The starting design is a 126-residue nanobody that sits with its CDR2 against a helix and a loop of the target, while CDR1 and CDR3 cover the neighbouring helical surface. The target is a methylated-DNA-[protein]-cysteine S-methyltransferase DNA binding domain-containing protein from Bacteria candidate phyla.

Target: MPKLKDQVITIVSWIPRGTVVSYGQVALIAGMPRAARQVGWLLGHMAESVNVPWWRVINNSGRISIKNSDFTLLDQKVRLENEGIKVSNDCTLNIEKYRFRPNKSFYKRFQLPTTYITYLITRYQL

Starting binder: QVQLQESGGGLVQAGGSLRLSCAASGRTLDYLAVGWYRQAPGKEREFVATIISFDGYLRADSVKGRFTISRDNAKNTVYLQMNSLKPEDTAVYYCAANERLRPGLSFSDEEAYDYWGQGTQVTVSS

Predicted structure:
């Protein structure tokens, strides 16, 4: 059985520079729509041998919120700003301006059912 | 169809460096995960490193801090920079690629890869 960790690593690795997703969006792409809290925990506890662009995953309200023993909210803000994303001093951003919305072919690479992919695109505008 | 050609292997003294190249043909590297495996005589093939995207990669613990994986999509090539080489790194190094983002398999698993190169010999003398 695939582990959510491997799916999170793969999904987050493909978030383009200059874009963001929510924890819930990662969970939806992973086919586990109720796993947003687990995604947040996994990103905060990645092994040091794993390098993924964790800073591109934020709260759906646009608030940056990663908690990791090695990184602060300021670290996340700086990384996003280096990619051209405007982050307010209160650590919020316009998530809909920068949200990554992949096409159908991208979703098929995760071997999700076609009906579920259509559901993500039409229902959630993802 | 993806074809992979490794190069850059050879004989090097302990403490030295080599850079392996994996050149892809038949398709571009866009949306391909590319990994390196190695096999010493009489041993099982073992995972070395995989690059999933420009910002996403993972490495075996045994090579952390010594090996770096990178990709150059303009040259359609993935590189494995190997520093601080040890005699234990002596092996045939295989490049492998996966054009599917399978949720059920880890990129450290051989089953994740659809295409394999022929291998290049790396020999580290003491």
């Amino acid at each position: 059985m695939p582990k959510l960790k491997d799916q999170v690593i793969t999904i987050v690795s493909w978030i383009p520079r200059g874009t963001v997703v929510s924890y819930g969006q990662v969970a939806l792409i992973a086919g586990m729509p109720r796993a947003a809290r687990q995604v947040g925990w996994l990103l905060g506890h990645m092994a040091e041998s794993v390098n993924v662009p964790w800073w591109r995953v934020i709260n759906n309200s646009g608030r940056i919120s990663i908690k990791n023993s090695d990184f602060t909210l300021l670290d996340q803000k700086v990384r996003l700003e280096n990619e051209g994303i405007k982050v307010s001093n209160d650590c919020t951003l316009n998530i809909e301006k920068y949200r990554f919305r992949p096409n159908k072919s991208f979703y098929k690479r995760f071997q999700l059912p076609t009906t579920y992919i259509t559901y993500l695109i039409t229902r959630y505008q993802l | 169809q993806v074809q992979l050609q490794e190069s850059g292997g050879g004989l090097v003294q302990a403490g030295g460096s080599l850079r392996l190249s994996c050149a892809a043909s038949g398709r571009t590297l866009d949306y391909l995960a590319v990994g390196w495996y190695r096999q010493a005589p009489g041993k099982e093939r073992e995972f070395v490193a995989t690059i999933i995207s420009f910002d996403g990669y993972l490495r075996a613990d045994s090579v952390k801090g010594r090996f770096t994986i990178s990709r150059d999509n303009a040259k359609n090539t993935v590189y494995l920079q190997m520093n601080s080489l040890k005699p234990e790194d002596t092996a045939v190094y295989y490049c492998a690629a996966n054009e599917r983002l399978r949720p059920g398999l880890s990129f450290s698993d051989e089953e994740a890869y659809d295409y394999w190169g022929q291998g290049t010999q790396v020999t580290v003398s003491s």

Numbering is sequential along each chain and follows no antibody scheme. In CDR2, I52 and S53 rest on target S13 and W14, while D55, Y57 and R59 make backbone hydrogen bonds to the target loop at S49 and N51. Binder Y31 and L101 both meet target W14 and R109, and framework K64 pairs with target E48. All structures and binding changes here come from a model's predictions, not from measurement. Each step mutates the baseline, the best design so far.

The first step is D55R + G104T. Binder D55 forms a salt bridge with target R56 and lies against target P53, while G104 in CDR3 has no stable contact. Scoring the pair suggests much poorer binding. The model cannot place this variant reliably. An arginine facing target R56 would plausibly be repelled, though the two mutations are not separated.

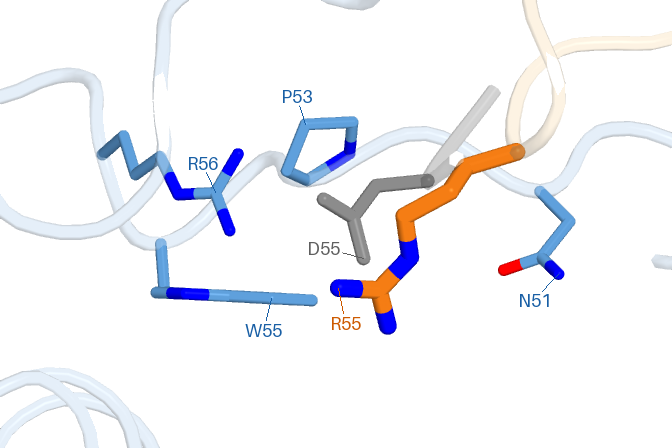
D55R beside target N51, P53, W55 and R56, with the old side chain gray, the new one orange and target residues blue. Each close-up shows one of several predicted models, with close polar atoms joined by dashes; some don't hold up in repeat predictions, and the text doesn't count them.

L101Y + R102G changes CDR3, where L101 contacts target T10, W14, R109 and F110, and R102 leans on target Q111. The model output points to improved binding, and the pair enters the baseline. Y101 keeps the leucine's contacts and adds a hydrogen bond to target W14, while G102 only grazes the surface. The added bond may help, but this step cannot assign credit.

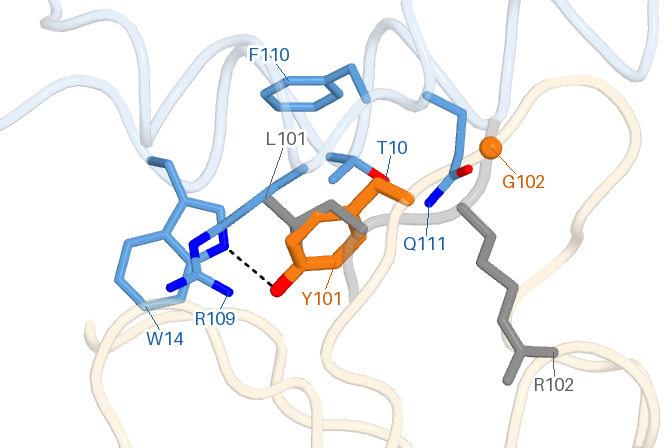
L101Y + R102G with target T10, W14, R109, F110 and Q111.

S53D replaces a serine that touches target S13 and W14 and hydrogen-bonds to the S13 backbone. With it included, the binder is expected to underperform the baseline badly. No dependable pose emerges. Aspartate probably cannot replace the hydroxyl as a donor, and it brings a charge close to the helix backbone.

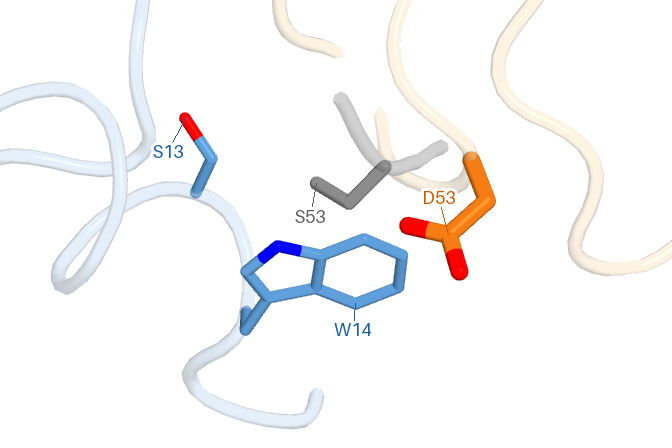
S53D with target S13 and W14.

L58S alters a CDR2 leucine resting on target V50. As modeled, it appears to impair binding severely. The binder's placement becomes uncertain, likely because a small polar residue cannot supply the hydrophobic contact with the valine.

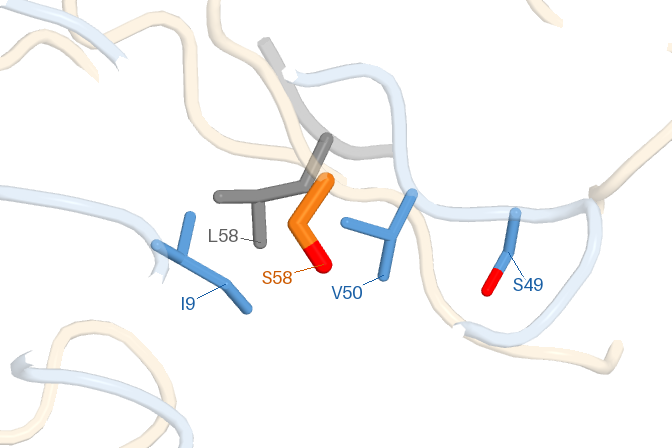
L58S with target I9, S49 and V50.

I52T changes the isoleucine lying against target T10, S13 and W14. In our computational screen, it is predicted to weaken binding greatly. The model settles on no clear pose. Threonine keeps the branched shape but is shorter and polar, which suggests this spot needs nonpolar bulk.

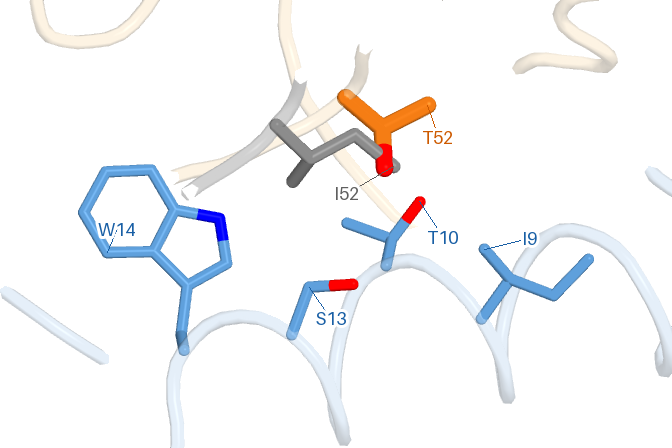
I52T with target I9, T10, S13 and W14.

F54E replaces a CDR2 phenylalanine with no lasting target contact. Scoring suggests better binding, and the mutation is carried forward. E54 forms a salt bridge with target R17. This apparently outweighs the losses elsewhere: binder S53 stops packing against target W14, and binder Y101 loses its hydrogen bond to that tryptophan and its packing with target R109.

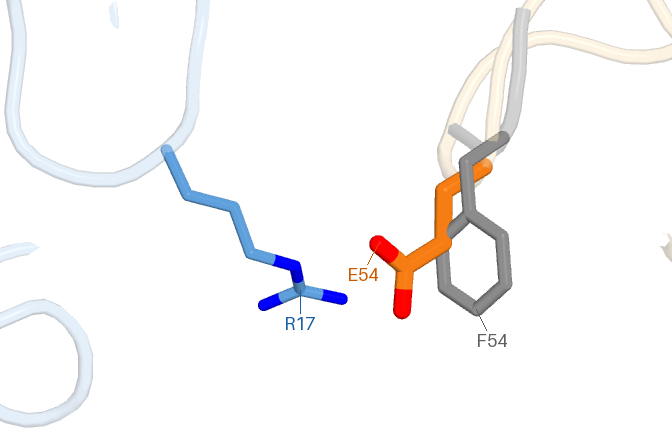
F54E with target R17.

R59K changes a CDR2 residue whose backbone hydrogen-bonds to that of target S49. With lysine there, the binder is predicted to track the baseline closely, and R59 stays. K59 makes the same bond, which presumably depends little on which basic side chain is attached.

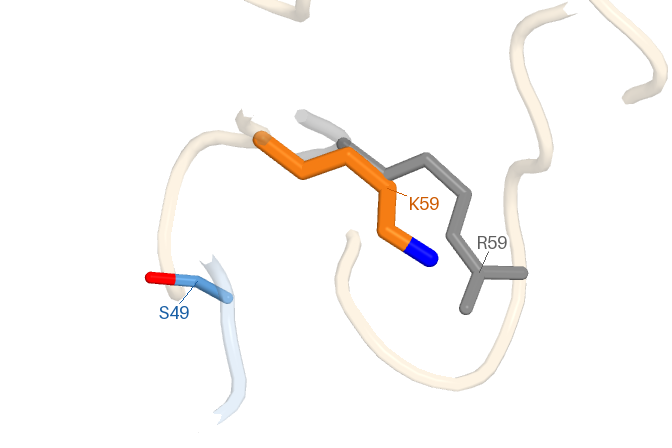
R59K with target S49.

In G56L + L105V, the original CDR2 glycine brushes target S13 and N51, and the CDR3 leucine just reaches target D6. The modeled pair appears to impair binding sharply. There is no trustworthy pose to inspect. A leucine at 56 may crowd the target, although a contribution from L105V cannot be excluded.

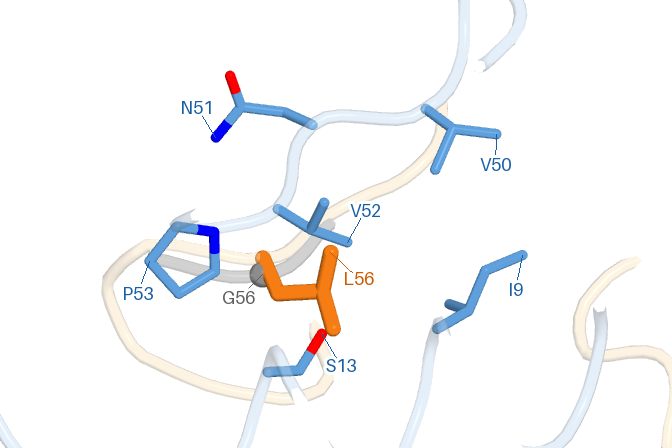
G56L laid onto the baseline pose, with target I9, S13, V50, N51, V52 and P53.

D55S removes an aspartate that now forms salt bridges with both target R17 and R56. The screen predicts much weaker binding. S55 keeps the backbone hydrogen bond to target N51 and the contact with target P53, but the salt bridges are gone. The negative charge therefore seems to be what matters here.

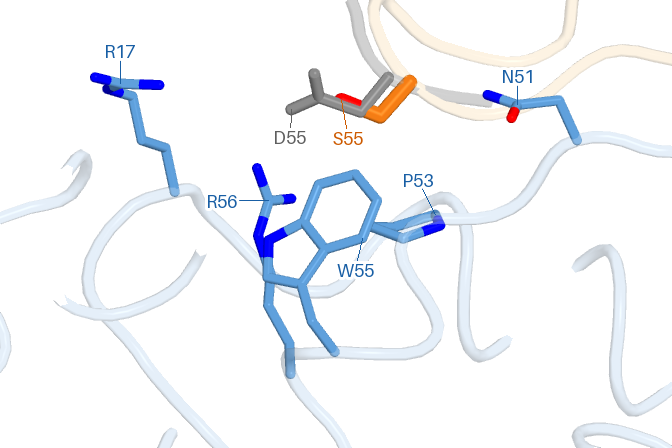
D55S with target R17, N51, P53, W55 and R56.

E54Y exchanges the glutamate paired with target R17 for an aromatic residue. Scoring suggests poorer binding. Like the original phenylalanine, Y54 finds no steady partner. The binder S53 and Y101 contacts lost with F54E return, which supports the idea that the acid is worth more than they are.

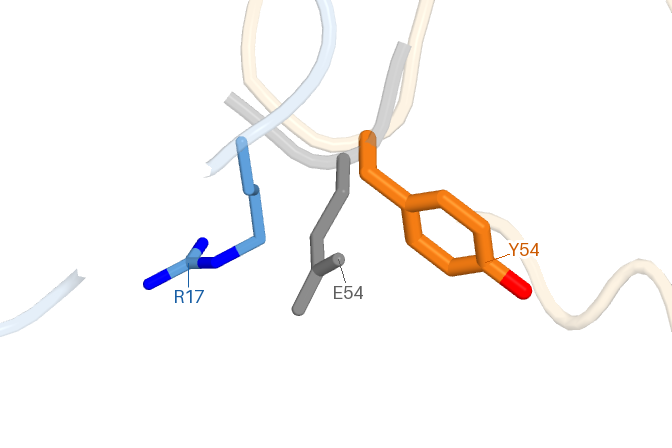
E54Y with target R17.

S53L puts a hydrophobic side chain in place of the serine bonded to the target S13 backbone. The model output indicates strongly impaired binding. L53 rests on target W14 without that bond. Binder Y31 loses target F106 and R109, while binder Y101 and P103 pick up target R109 and Q7, respectively. Taken with S53D, this suggests a need for a small hydrogen-bond donor.

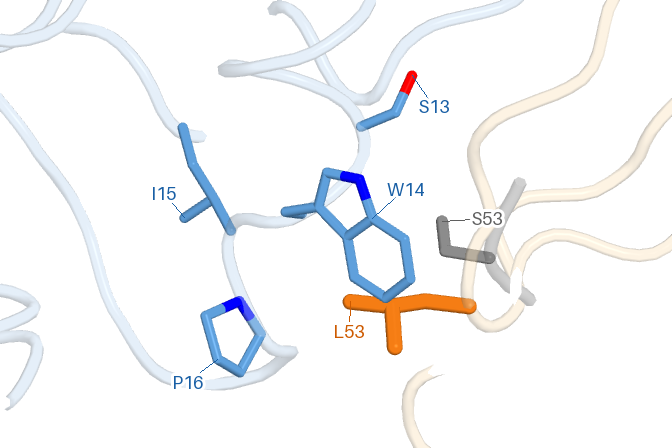
S53L with target S13, W14, I15 and P16.

I52Q swaps the isoleucine on target S13 and W14 for a longer side chain. With glutamine present, the binder is expected to fall far below the baseline. It cannot be positioned with confidence. Length apparently does not make up for placing a polar amide against the tryptophan.

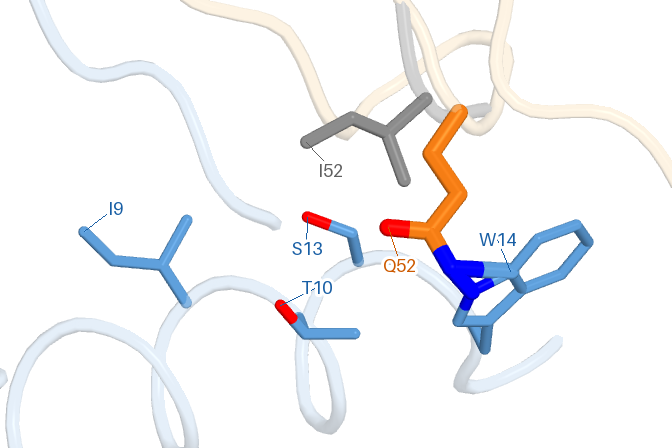
I52Q with target I9, T10, S13 and W14.

Y101N shrinks a tyrosine that currently contacts target T10 and W14 and makes a backbone hydrogen bond to target Q111. In the model, binding appears essentially unaffected, and Y101 is kept. N101 retains only the contact with target W14. Binder Y31 loses target F106, but binder R27 is no longer close to the like-charged target R109, so relief of that repulsion may offset the losses.

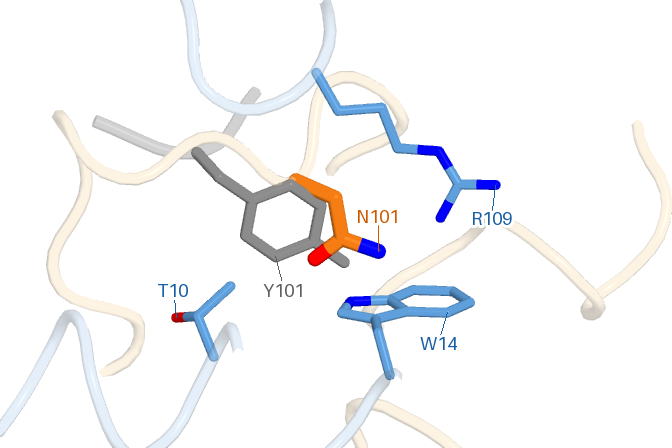
Y101N with target T10, W14 and R109.

G56Y + Y101P changes that same tyrosine along with the glycine that skims target S13 and N51. Our screen predicts a large drop in binding. No reliable complex forms in the model. A ring at 56 may not fit, and proline restricts the CDR3 backbone and removes its amide hydrogen, so either could be responsible.

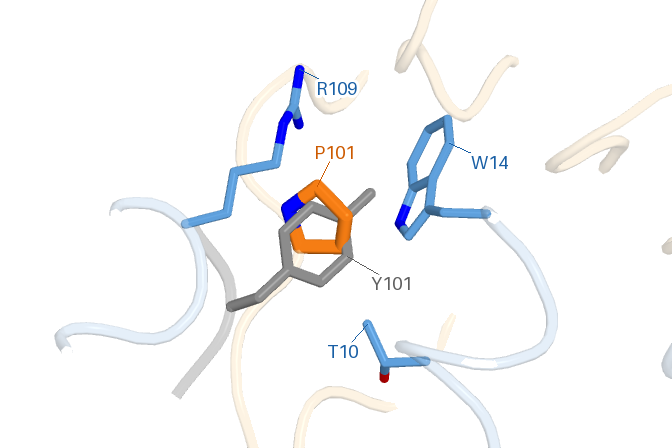
Y101P with target T10, W14 and R109.

G56N changes the glycine near target S13 and N51 on its own. Scoring suggests far poorer binding. The pose is again unresolved, but this time the loss belongs to position 56. Glycine probably suits it because space is tight or because the turn needs a backbone shape that other residues resist.

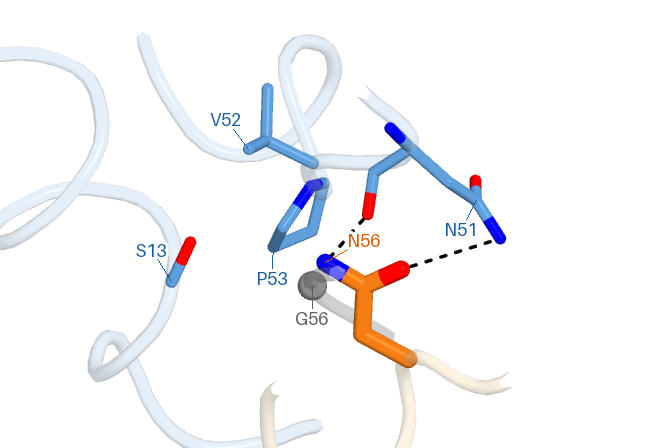
G56N with target S13, N51, V52 and P53.

G102R restores the starting arginine in CDR3, where the glycine now has no consistent contact. The model output shows greatly improved binding, and this variant becomes the baseline. R102 itself only brushes target Q111, but binder P103 now settles against target F110 and Q111. The benefit is likely indirect, with the loop held in a better shape once the flexible glycine is gone.

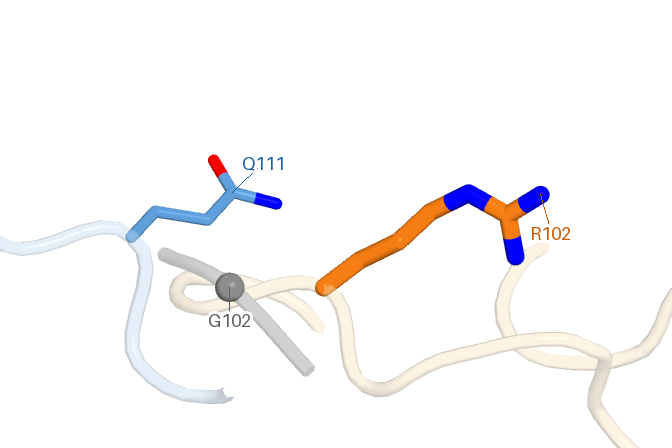
G102R with target Q111.

I52S trims the isoleucine that lies on target S13 and W14 and now also makes a backbone hydrogen bond to the latter. As long as serine is there, the binder is predicted to trail the baseline by a wide margin. The model finds no convincing placement. As with threonine and glutamine, lost hydrophobic packing is the likely cause.

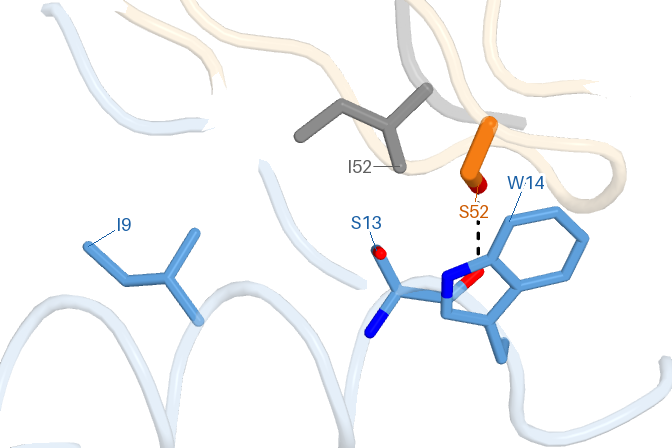
I52S with target I9, S13 and W14.

Y31W + S106K enlarges the CDR1 tyrosine on target W14, F106 and R109, and a CDR3 serine in faint contact with target D6. Modeled together, they appear to impair binding heavily. W31 keeps the same partners and K106 lies against target D6, but binder Y101 loses target W14 and binder P103 loses target F110. Binder D55 also moves clear of the like-charged target E83. The added bulk may displace CDR3, though neither mutation can be singled out.

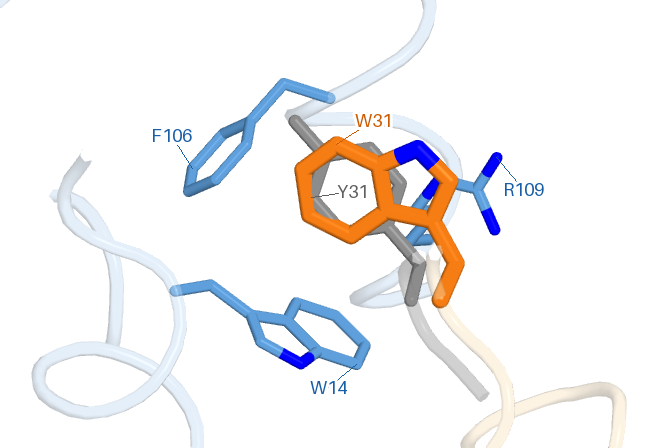
Y31W with target W14, F106 and R109.

The best design overall is the baseline set by G102R. It differs from the start by F54E + L101Y, has a confidently modeled interface, and is predicted to bind far better than the starting nanobody.

Final binder: QVQLQESGGGLVQAGGSLRLSCAASGRTLDYLAVGWYRQAPGKEREFVATIISEDGYLRADSVKGRFTISRDNAKNTVYLQMNSLKPEDTAVYYCAANERYRPGLSFSDEEAYDYWGQGTQVTVSS

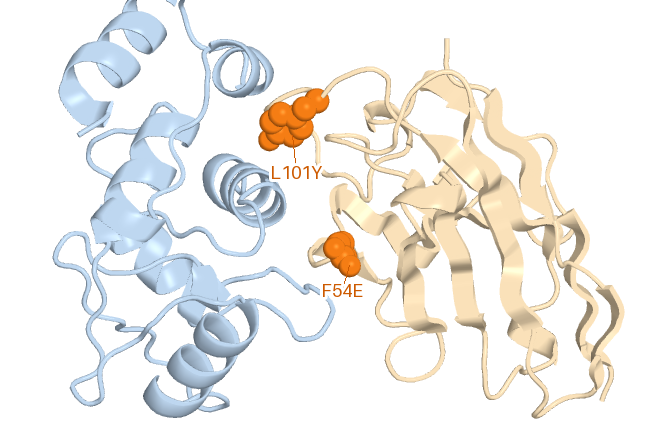
The whole final complex, with the target pale blue, the binder pale orange and the side chains from F54E + L101Y as orange spheres.

The predictions favor a binder whose CDR2 fits closely between target S13 and W14 and the target loop from S49 to P53. That means hydrophobic side chains at binder 52 and 58, a small hydrogen-bonding serine at 53, and glycine at 56. They also favor acids near target R17 and R56. Binder D55 matters most, and E54 does better than either aromatic tried, although its own salt bridge is not seen in the final model. Binder 59 contacts through its backbone and accepts lysine or arginine.

Across target W14 and the stretch from F106 to Q111, the favored arrangement has binder Y31, Y101 and P103 making the contacts, with arginine rather than glycine at 102. Binder 101 has some latitude, since asparagine does about as well as tyrosine. The changes to avoid, by these predictions, are polar residues at 52 or 58, an acid or a bulky residue at 53, a side chain at 56, loss of the negative charge at 54 or 55, and enlarging 31 and 106 together.